A minibinder against ribosomal protein uL11m

The target was uL11m, a protein of the mitochondrial large ribosomal subunit, from leotiomyceta fungi.

Target sequence: MSKGRAAGGVDQIVKLIVGAGQASPSPPVGPALGSKGVKSMDFCKEFNARTAHITTGTPMPCRVVVRPDRSFTFDVRTPHTSWLLLNAADAPVKKGSRKGASNPGHETVGSISLKHVYEIAKIKQTELRLSGLSLEGLCRSIIFQAKSIGINVVP

Starting binder, 75 residues: ESIEEQIRKLRKLKKLGKGDLKELKENKAEAKRKLEEDPDDDYEWDYYELKNLVKGFEAALKDISEQIAALEAMQ

The two are predicted to dock like this:
């Protein structure tokens, strides 16, 4: 039998946020995976193929598992809730990404509607397996998170 | 809407939010436990999102409590 239990090696985890359809061997992807012995172009081809149906550039959290034999698997998740909120609010872009308020109680970076809250809740309901909240509870949590980053929620 | 009605609505929201926060904290702890059992599992992203949700809820409940106190001082 081969070394199925990997007594001399342990899987390595590389966590990335990669734009949908935009994986390339450039930093940070190339160095992060290359340092683990992964052919970064192989990852890029698979990632770009798997995210071809998503709006290009959407930041997708990606978790790569690298095995001792240098093979890899990866999982792609929906964008973080904060990104979905900032994108819906059309928050100002700073250094290439939308940013929340530095002082949320005293400044606002944009506004969203309850419809936006509902749509984001529907996206996260299917993915936040351990939230345990009803759709109503998840909507409340999204409203609270929006306020914490300086987004005004309007009816 | 009277100050009393505003307080009543905020207290109801606070109670619902505390229930939601308790659920989120329990599920955050479960996600952390599953990661300790299998660090290669993808529950790390669930844990990250739950951690941020808990932070937002705690901040919001504190703000709601401050609003209630301010309204009570106006009576």
């Amino acid at each position: 039998m081969s070394k199925g239990r990997a007594a001399g090696g342990v899987d390595q985890i590389v966590k990335l946020i990669v734009g949908a359809g935009q994986a390339s061997p450039s930093p940070p992807v190339g160095p992060a995976l290359g340092s683990k012995g992964v052919k970064s172009m192989d990852f890029c081809k698979e990632f770009n193929a798997r995210t071809a149906h998503i709006t290009t550039g959407t930041p997708m959290p990606c978790r790569v598992v690298v095995r001792p034999d240098r093979s890899f698997t990866f999982d792609v998740r929906t964008p973080h809730t904060s990104w979905l909120l900032l994108n819906a609010a059309d928050a100002p872009v700073k250094k290439g990404s939308r940013k929340g308020a530095s002082n949320p109680g005293h400044e606002t970076v944009g506004s969203i509607s309850l419809k936006h809250v509902y749509e984001i809740a529907k996206i996260k309901q299917t993915e936040l397996r351990l939230s345990g909240l009803s759709l109503e509870g998840l909507c409340r949590s999204i409203i609270f998170q929006a306020k914490s980053i300086g987004i005004n929620v309007v009816p | 809407e009277s100050i009393e009605e505003q307080i009543r609505k905020l207290r109801k929201l606070k109670k619902l939010g505390k229930g939601d926060l308790k659920e989120l904290k329990e599920n955050k702890a479960e996600a952390k436990r599953k990661l300790e059992e299998d660090p290669d599992d993808d529950y790390e992203w669930d844990y990250y999102e739950l951690k941020n949700l808990v932070k937002g809820f705690e901040a919001a409940l504190k703000d709601i409590s401050e609003q209630i106190a301010a309204l009570e001082a106006m009576q």

The target site combined basic side chains (K15, R63, R77, K124, R129, R140) with nonpolar ones (L128, L130, L133, F144). The binder faced it with two helices and their connecting loop. Nothing was measured: all structures and effects on binding were model predictions. Each candidate was made from the best design so far, the incumbent.

1. The first candidate changed the binder's D to S at position 41, in the loop, and F to M at position 57, in helix 2. D41 had grazed target R63, and F57 had rested against target S141 and F144. The predicted effect on affinity was strongly beneficial, and both substitutions were kept. The new residues had the same partners, so contacts did not explain the gain, though flexible methionine may have fitted more easily than a rigid ring.

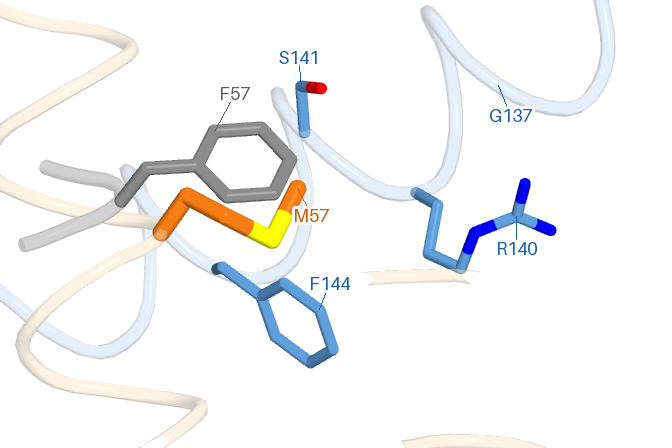
F to M at position 57 (old side chain gray, new orange), with target G137, R140, S141 and F144 in blue. These views use one predicted model apiece and draw its polar contacts as dashes; a bond that most other predictions lack is treated as absent in the text.

2. The loop received D to Q at position 40 and S to D at position 41. D40 had touched target I13 and made a backbone hydrogen bond with R63, which S41 skimmed. The bottom line was poorer predicted binding, and the incumbent stayed. Q40 kept the bond but traded target I13 for D11, while D41 formed a salt bridge with target R129. That bridge apparently could not offset the cost of altering the loop.

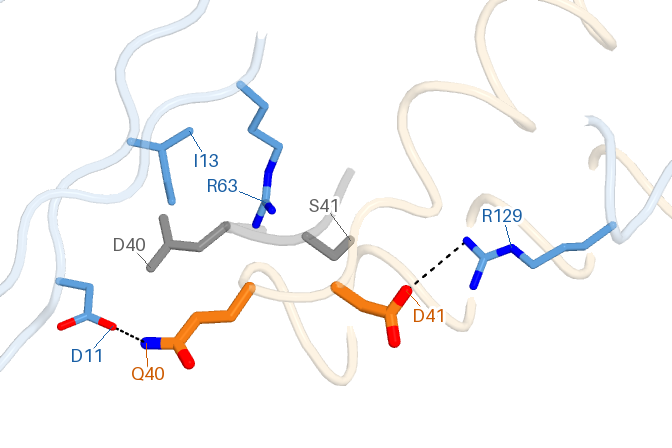
D to Q at position 40 and S to D at position 41, with target D11, I13, R63 and R129.

3. Next came L to K at position 16, in helix 1, and Y to R at position 48, in helix 2. The old residues had leaned on target R140 and H80, respectively. Scoring suggested poorer binding, so neither was kept. R48 hydrogen-bonded to H80. K16 paired with target E136 but lay near R140, where repulsion may have outweighed the new bonds.

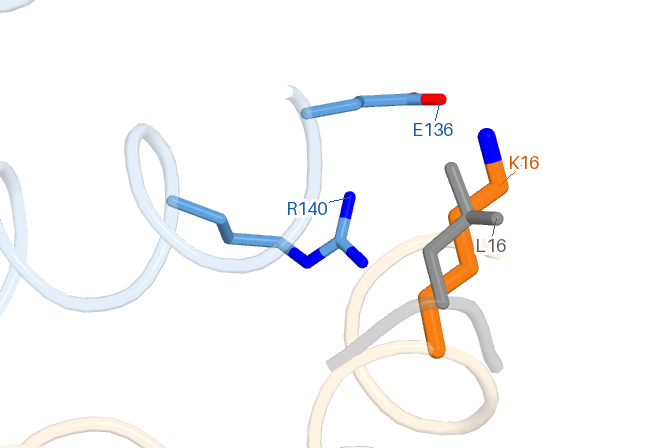
L to K at position 16, with target E136 and R140.

4. This candidate combined L to E at position 16 with W to F at position 45, in helix 2. L16 had touched target R140, and W45 had spanned target P61, R63, R77 and H80. Bearing both, the binder was predicted to bind far less strongly and was dropped. E16 still met R140, but F45 reached only R63 and R77. The smaller ring probably covered too little surface, although E16 may have shared the blame.

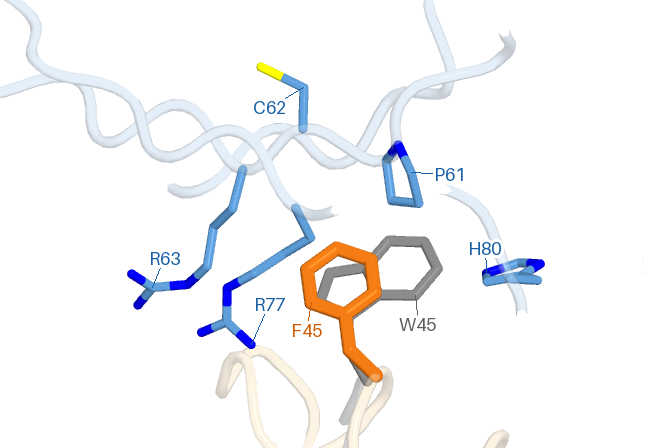
W to F at position 45, with target P61, C62, R63, R77 and H80.

5. The substitutions were S to E at position 41 and Y to I at position 43, early in helix 2. S41 had brushed target R63, and Y43 had lain against target R129 and L130. Predicted affinity was logged as much worse, and the incumbent held. E41 remained marginal, I43 scarcely reached L130, and binder D46 lost its salt bridge to R129. The flat ring may have been holding that arginine in place.

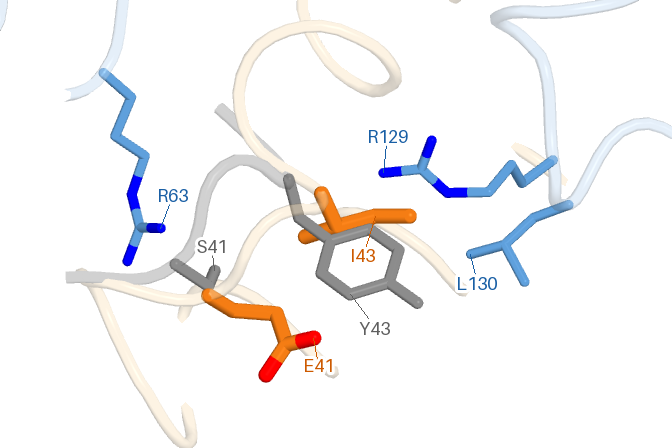
Y to I at position 43 and S to E at position 41, with target R63, R129 and L130.

6. D to W at position 40 was paired with A to W at position 60, in helix 2. D40 had contacted target I13 and R63, and A60 had met target F144. Versus the incumbent, the candidate was expected to bind far worse and was set aside. It could not be placed reliably on the target, perhaps because one or both positions lacked room for tryptophan.

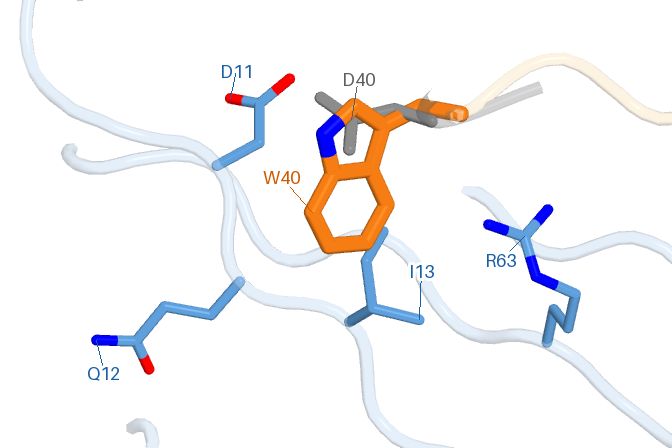
D to W at position 40, overlaid on the earlier pose, with target D11, Q12, I13 and R63.

7. Helix 2 took D to K at position 42 and L to M at position 50. D42 had formed salt bridges with target R77 and R129, while L50 had no consistent partner. The computed effect on affinity was severely detrimental, and both were discarded. K42 paired with target D75, M50 touched target L128, and binder E49 lost its bond to the target T81 backbone. Reversing a charge beside the arginines was the likeliest cost.

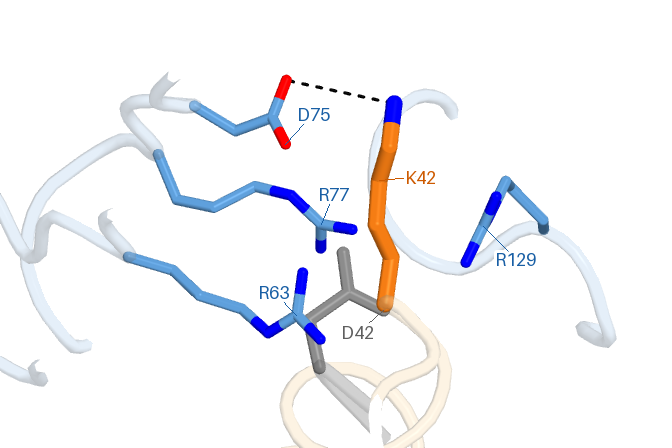
D to K at position 42, with target R63, D75, R77 and R129.

8. This candidate carried E to D at position 30, in helix 1, and M to Q at position 57. E30 had touched target L130, and M57 target S141 and F144. The bottom line was improved predicted binding, making this the incumbent. D30 had no lasting contact, while Q57 kept methionine's neighbors and hydrogen-bonded to S141. An amide may have suited this partly polar spot, but neither substitution was tested alone and contacts also shifted elsewhere.

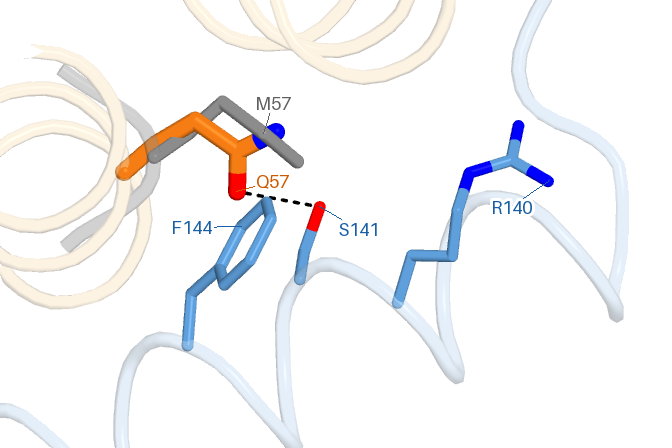
M to Q at position 57, with target R140, S141 and F144.

9. Y to V at position 43 accompanied E to G at position 49, in helix 2. Y43 had rested on target R129. E49 had sat against target H80 and L128, hydrogen-bonded to T81 and formed a salt bridge with K124. Scoring suggested much poorer binding, and the incumbent stayed. No dependable pose emerged. Glycine could not supply those side-chain bonds and tends to loosen helices, and losing the ring probably added to the cost.

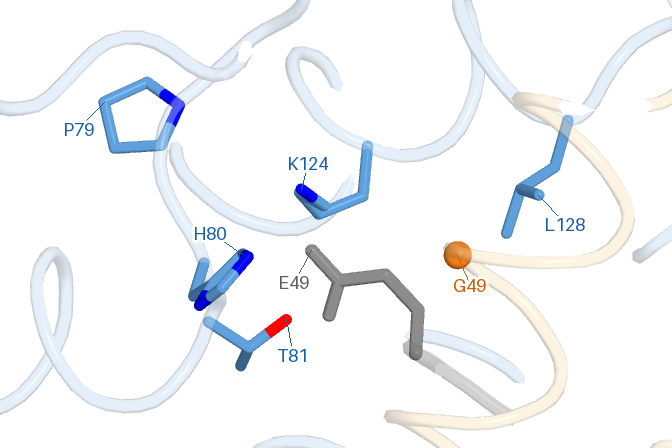
E to G at position 49, with target P79, H80, T81, K124 and L128.

10. Helix 2 received E to R at position 49 and L to K at position 53. E49 had bonded to target T81 and K124, and L53 had adjoined target S141 and Q145. With these substitutions, the binder was modelled as binding far less strongly and was rejected. Its placement was uncertain, but positive charge facing K124 was a plausible cause.

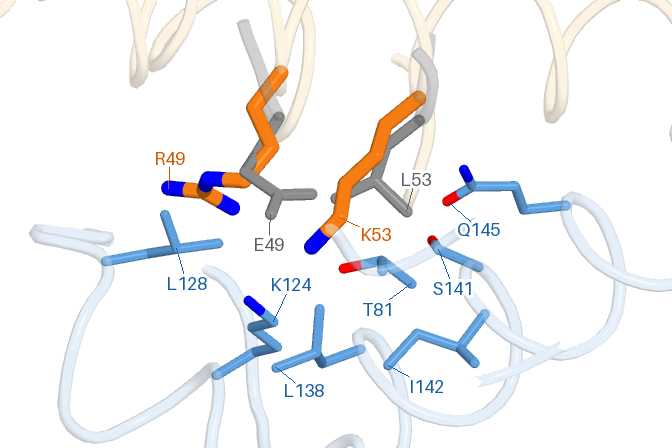
E to R at position 49 and L to K at position 53, overlaid on the earlier pose, with target T81, K124, L128, S141 and Q145.

11. The loop took P to D at position 39 and S to Y at position 41. The old residues had only grazed target K15 and R63, respectively. Expected affinity was logged as sharply worse, so neither was retained. D39 found no stable partner, Y41 hardly met R63, and helix 1 lost contacts with target L130, G132 and L133. A change in loop shape may have shifted that helix.

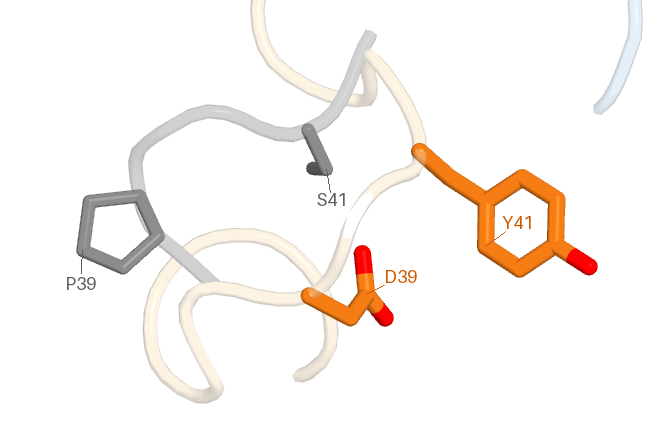
S to Y at position 41 and P to D at position 39, with the old binder overlaid on the new pose.

12. D to T at position 20, in helix 1, came with Y to L at position 43. D20 had paired with target R140 and touched L133 and G137, while Y43 had met target R129. Against the incumbent, predicted binding was far worse, and the candidate was dropped. Its contacts could not be assigned with confidence. Losing the charge, the ring or both could have been responsible.

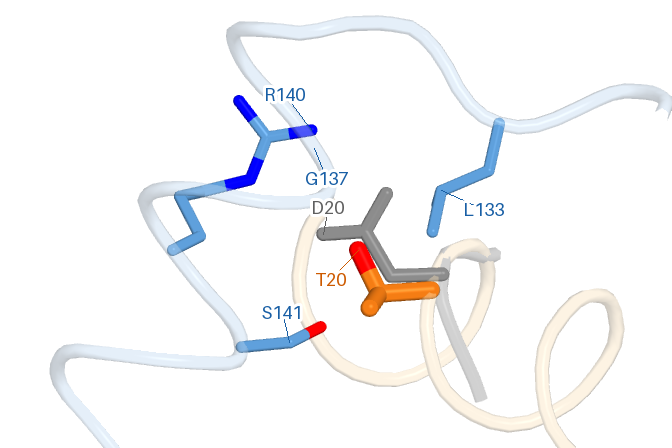
D to T at position 20, overlaid on the earlier pose, with target L133, G137, R140 and S141.

13. The substitutions were D to E at position 40 and E to Y at position 44, in helix 2. D40 had engaged target I13 and R63, and E44 had formed a salt bridge with target K15. The predicted effect on affinity was detrimental, and the incumbent held. E40 made no persistent contact, and Y44 touched K15 without a charge to offer. Side-chain length at 40 and charge at 44 may both have mattered.

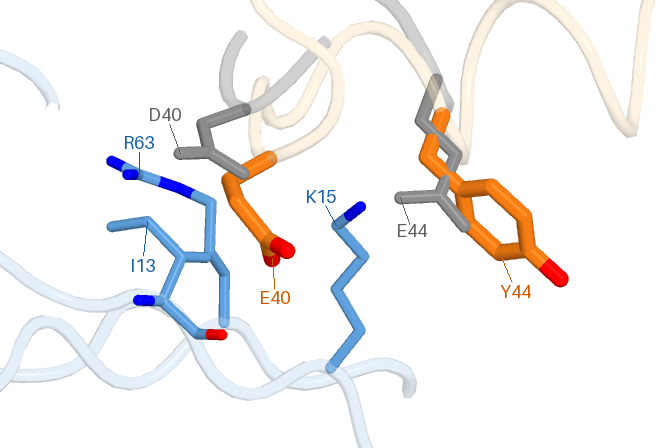
D to E at position 40 and E to Y at position 44, with target I13, K15 and R63.

14. L to F at position 16 was combined with E to Q at position 49. L16 had touched target R140, and E49 target H80, T81, K124 and L128. The bottom line was much poorer computed binding, and neither was kept. F16 still met R140. Q49 retained L128 but lost H80 and T81, and its salt bridge to K124 became a hydrogen bond. Since glutamine nearly matches glutamate in shape, this suggested a role for charge, though F16 could have contributed.

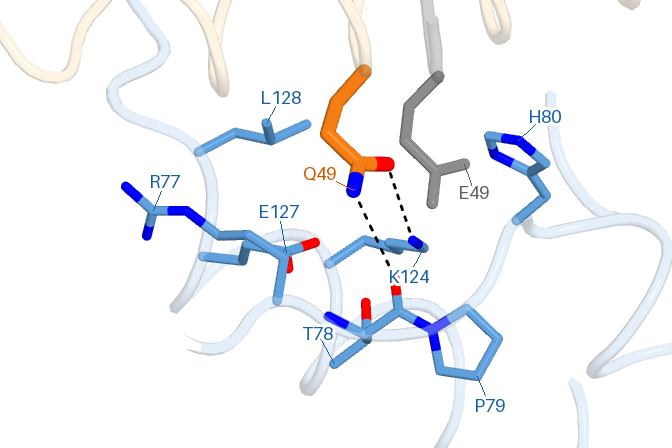
E to Q at position 49, with target residues including H80, K124 and L128.

15. This candidate carried Y to F at position 43 and Q to N at position 57. Y43 had leaned on target R129, while Q57 had bonded to target S141 and touched F144. Scoring suggested better binding, and it became the incumbent. F43 kept R129, implying that the hydroxyl was dispensable, and N57 kept only F144. Binder P39 and S41 gained backbone hydrogen bonds to target K15, which W45 now also touched, so the benefit may have come from a resettled loop.

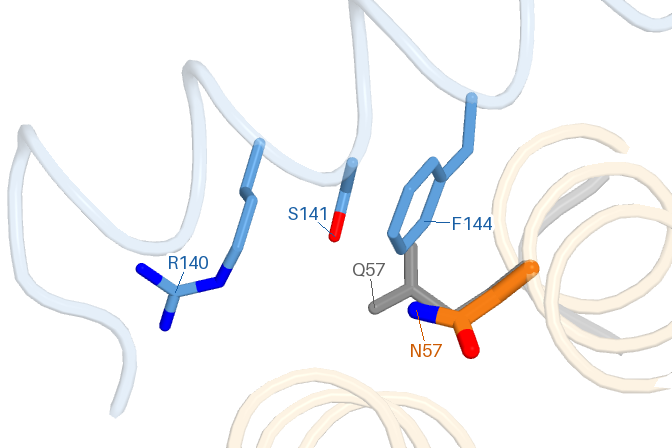
Q to N at position 57, with target R140, S141 and F144.

16. Helix 2 took D to E at position 46 and N to F at position 57. D46 had bridged target R77 and R129, and N57 had touched target F144. Bearing both, the binder was predicted to bind much less strongly, and the incumbent stayed. E46 kept R129 and reached target L128 but lost R77, while F57 met target S141 and F144. Binder S41 and W45 lost target K15. The longer acid, the restored ring or both may have displaced the binder.

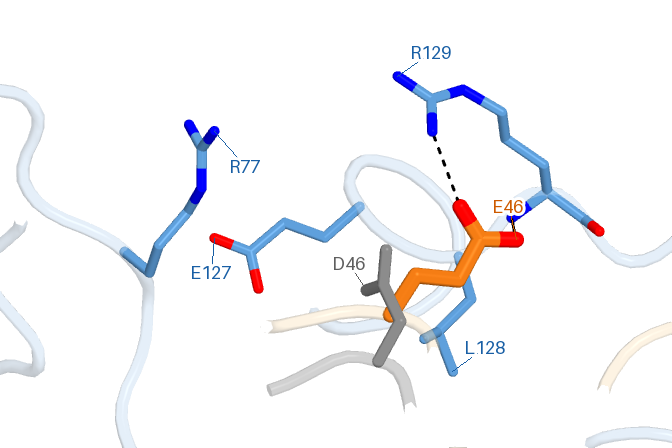
D to E at position 46, with target R77, E127, L128 and R129.

The best design was candidate 15, predicted to bind far better than the start. It carried E to D at position 30, D to S at position 41, Y to F at position 43 and F to N at position 57.

Final sequence: ESIEEQIRKLRKLKKLGKGDLKELKENKADAKRKLEEDPDSDFEWDYYELKNLVKGNEAALKDISEQIAALEAMQ

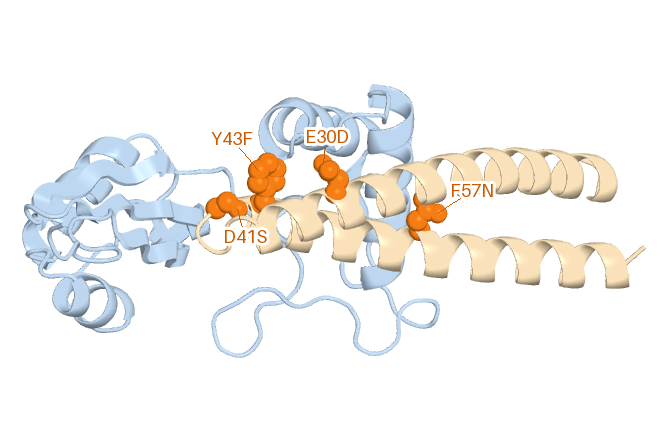
The final complex, with the target pale blue, the binder pale orange and side chains differing from the start as orange spheres.

Because substitutions came in pairs, preferences at single positions remained inferences. The predictions favored binder acids facing the target's basic residues: D42 and D46 at R77 and R129, E49 at K124 and T81, E44 at K15, and D20 at R140. They also favored an aromatic ring at binder position 43, the broad ring of W45, leucines at 16 and 53, and compact N57 and A60 against target F144. The preferred loop kept P39, D40 and S41. Changes to avoid were reversing or removing those charges, lengthening D40 or D46, putting an aliphatic residue at 43, and adding bulk in the loop or opposite target F144.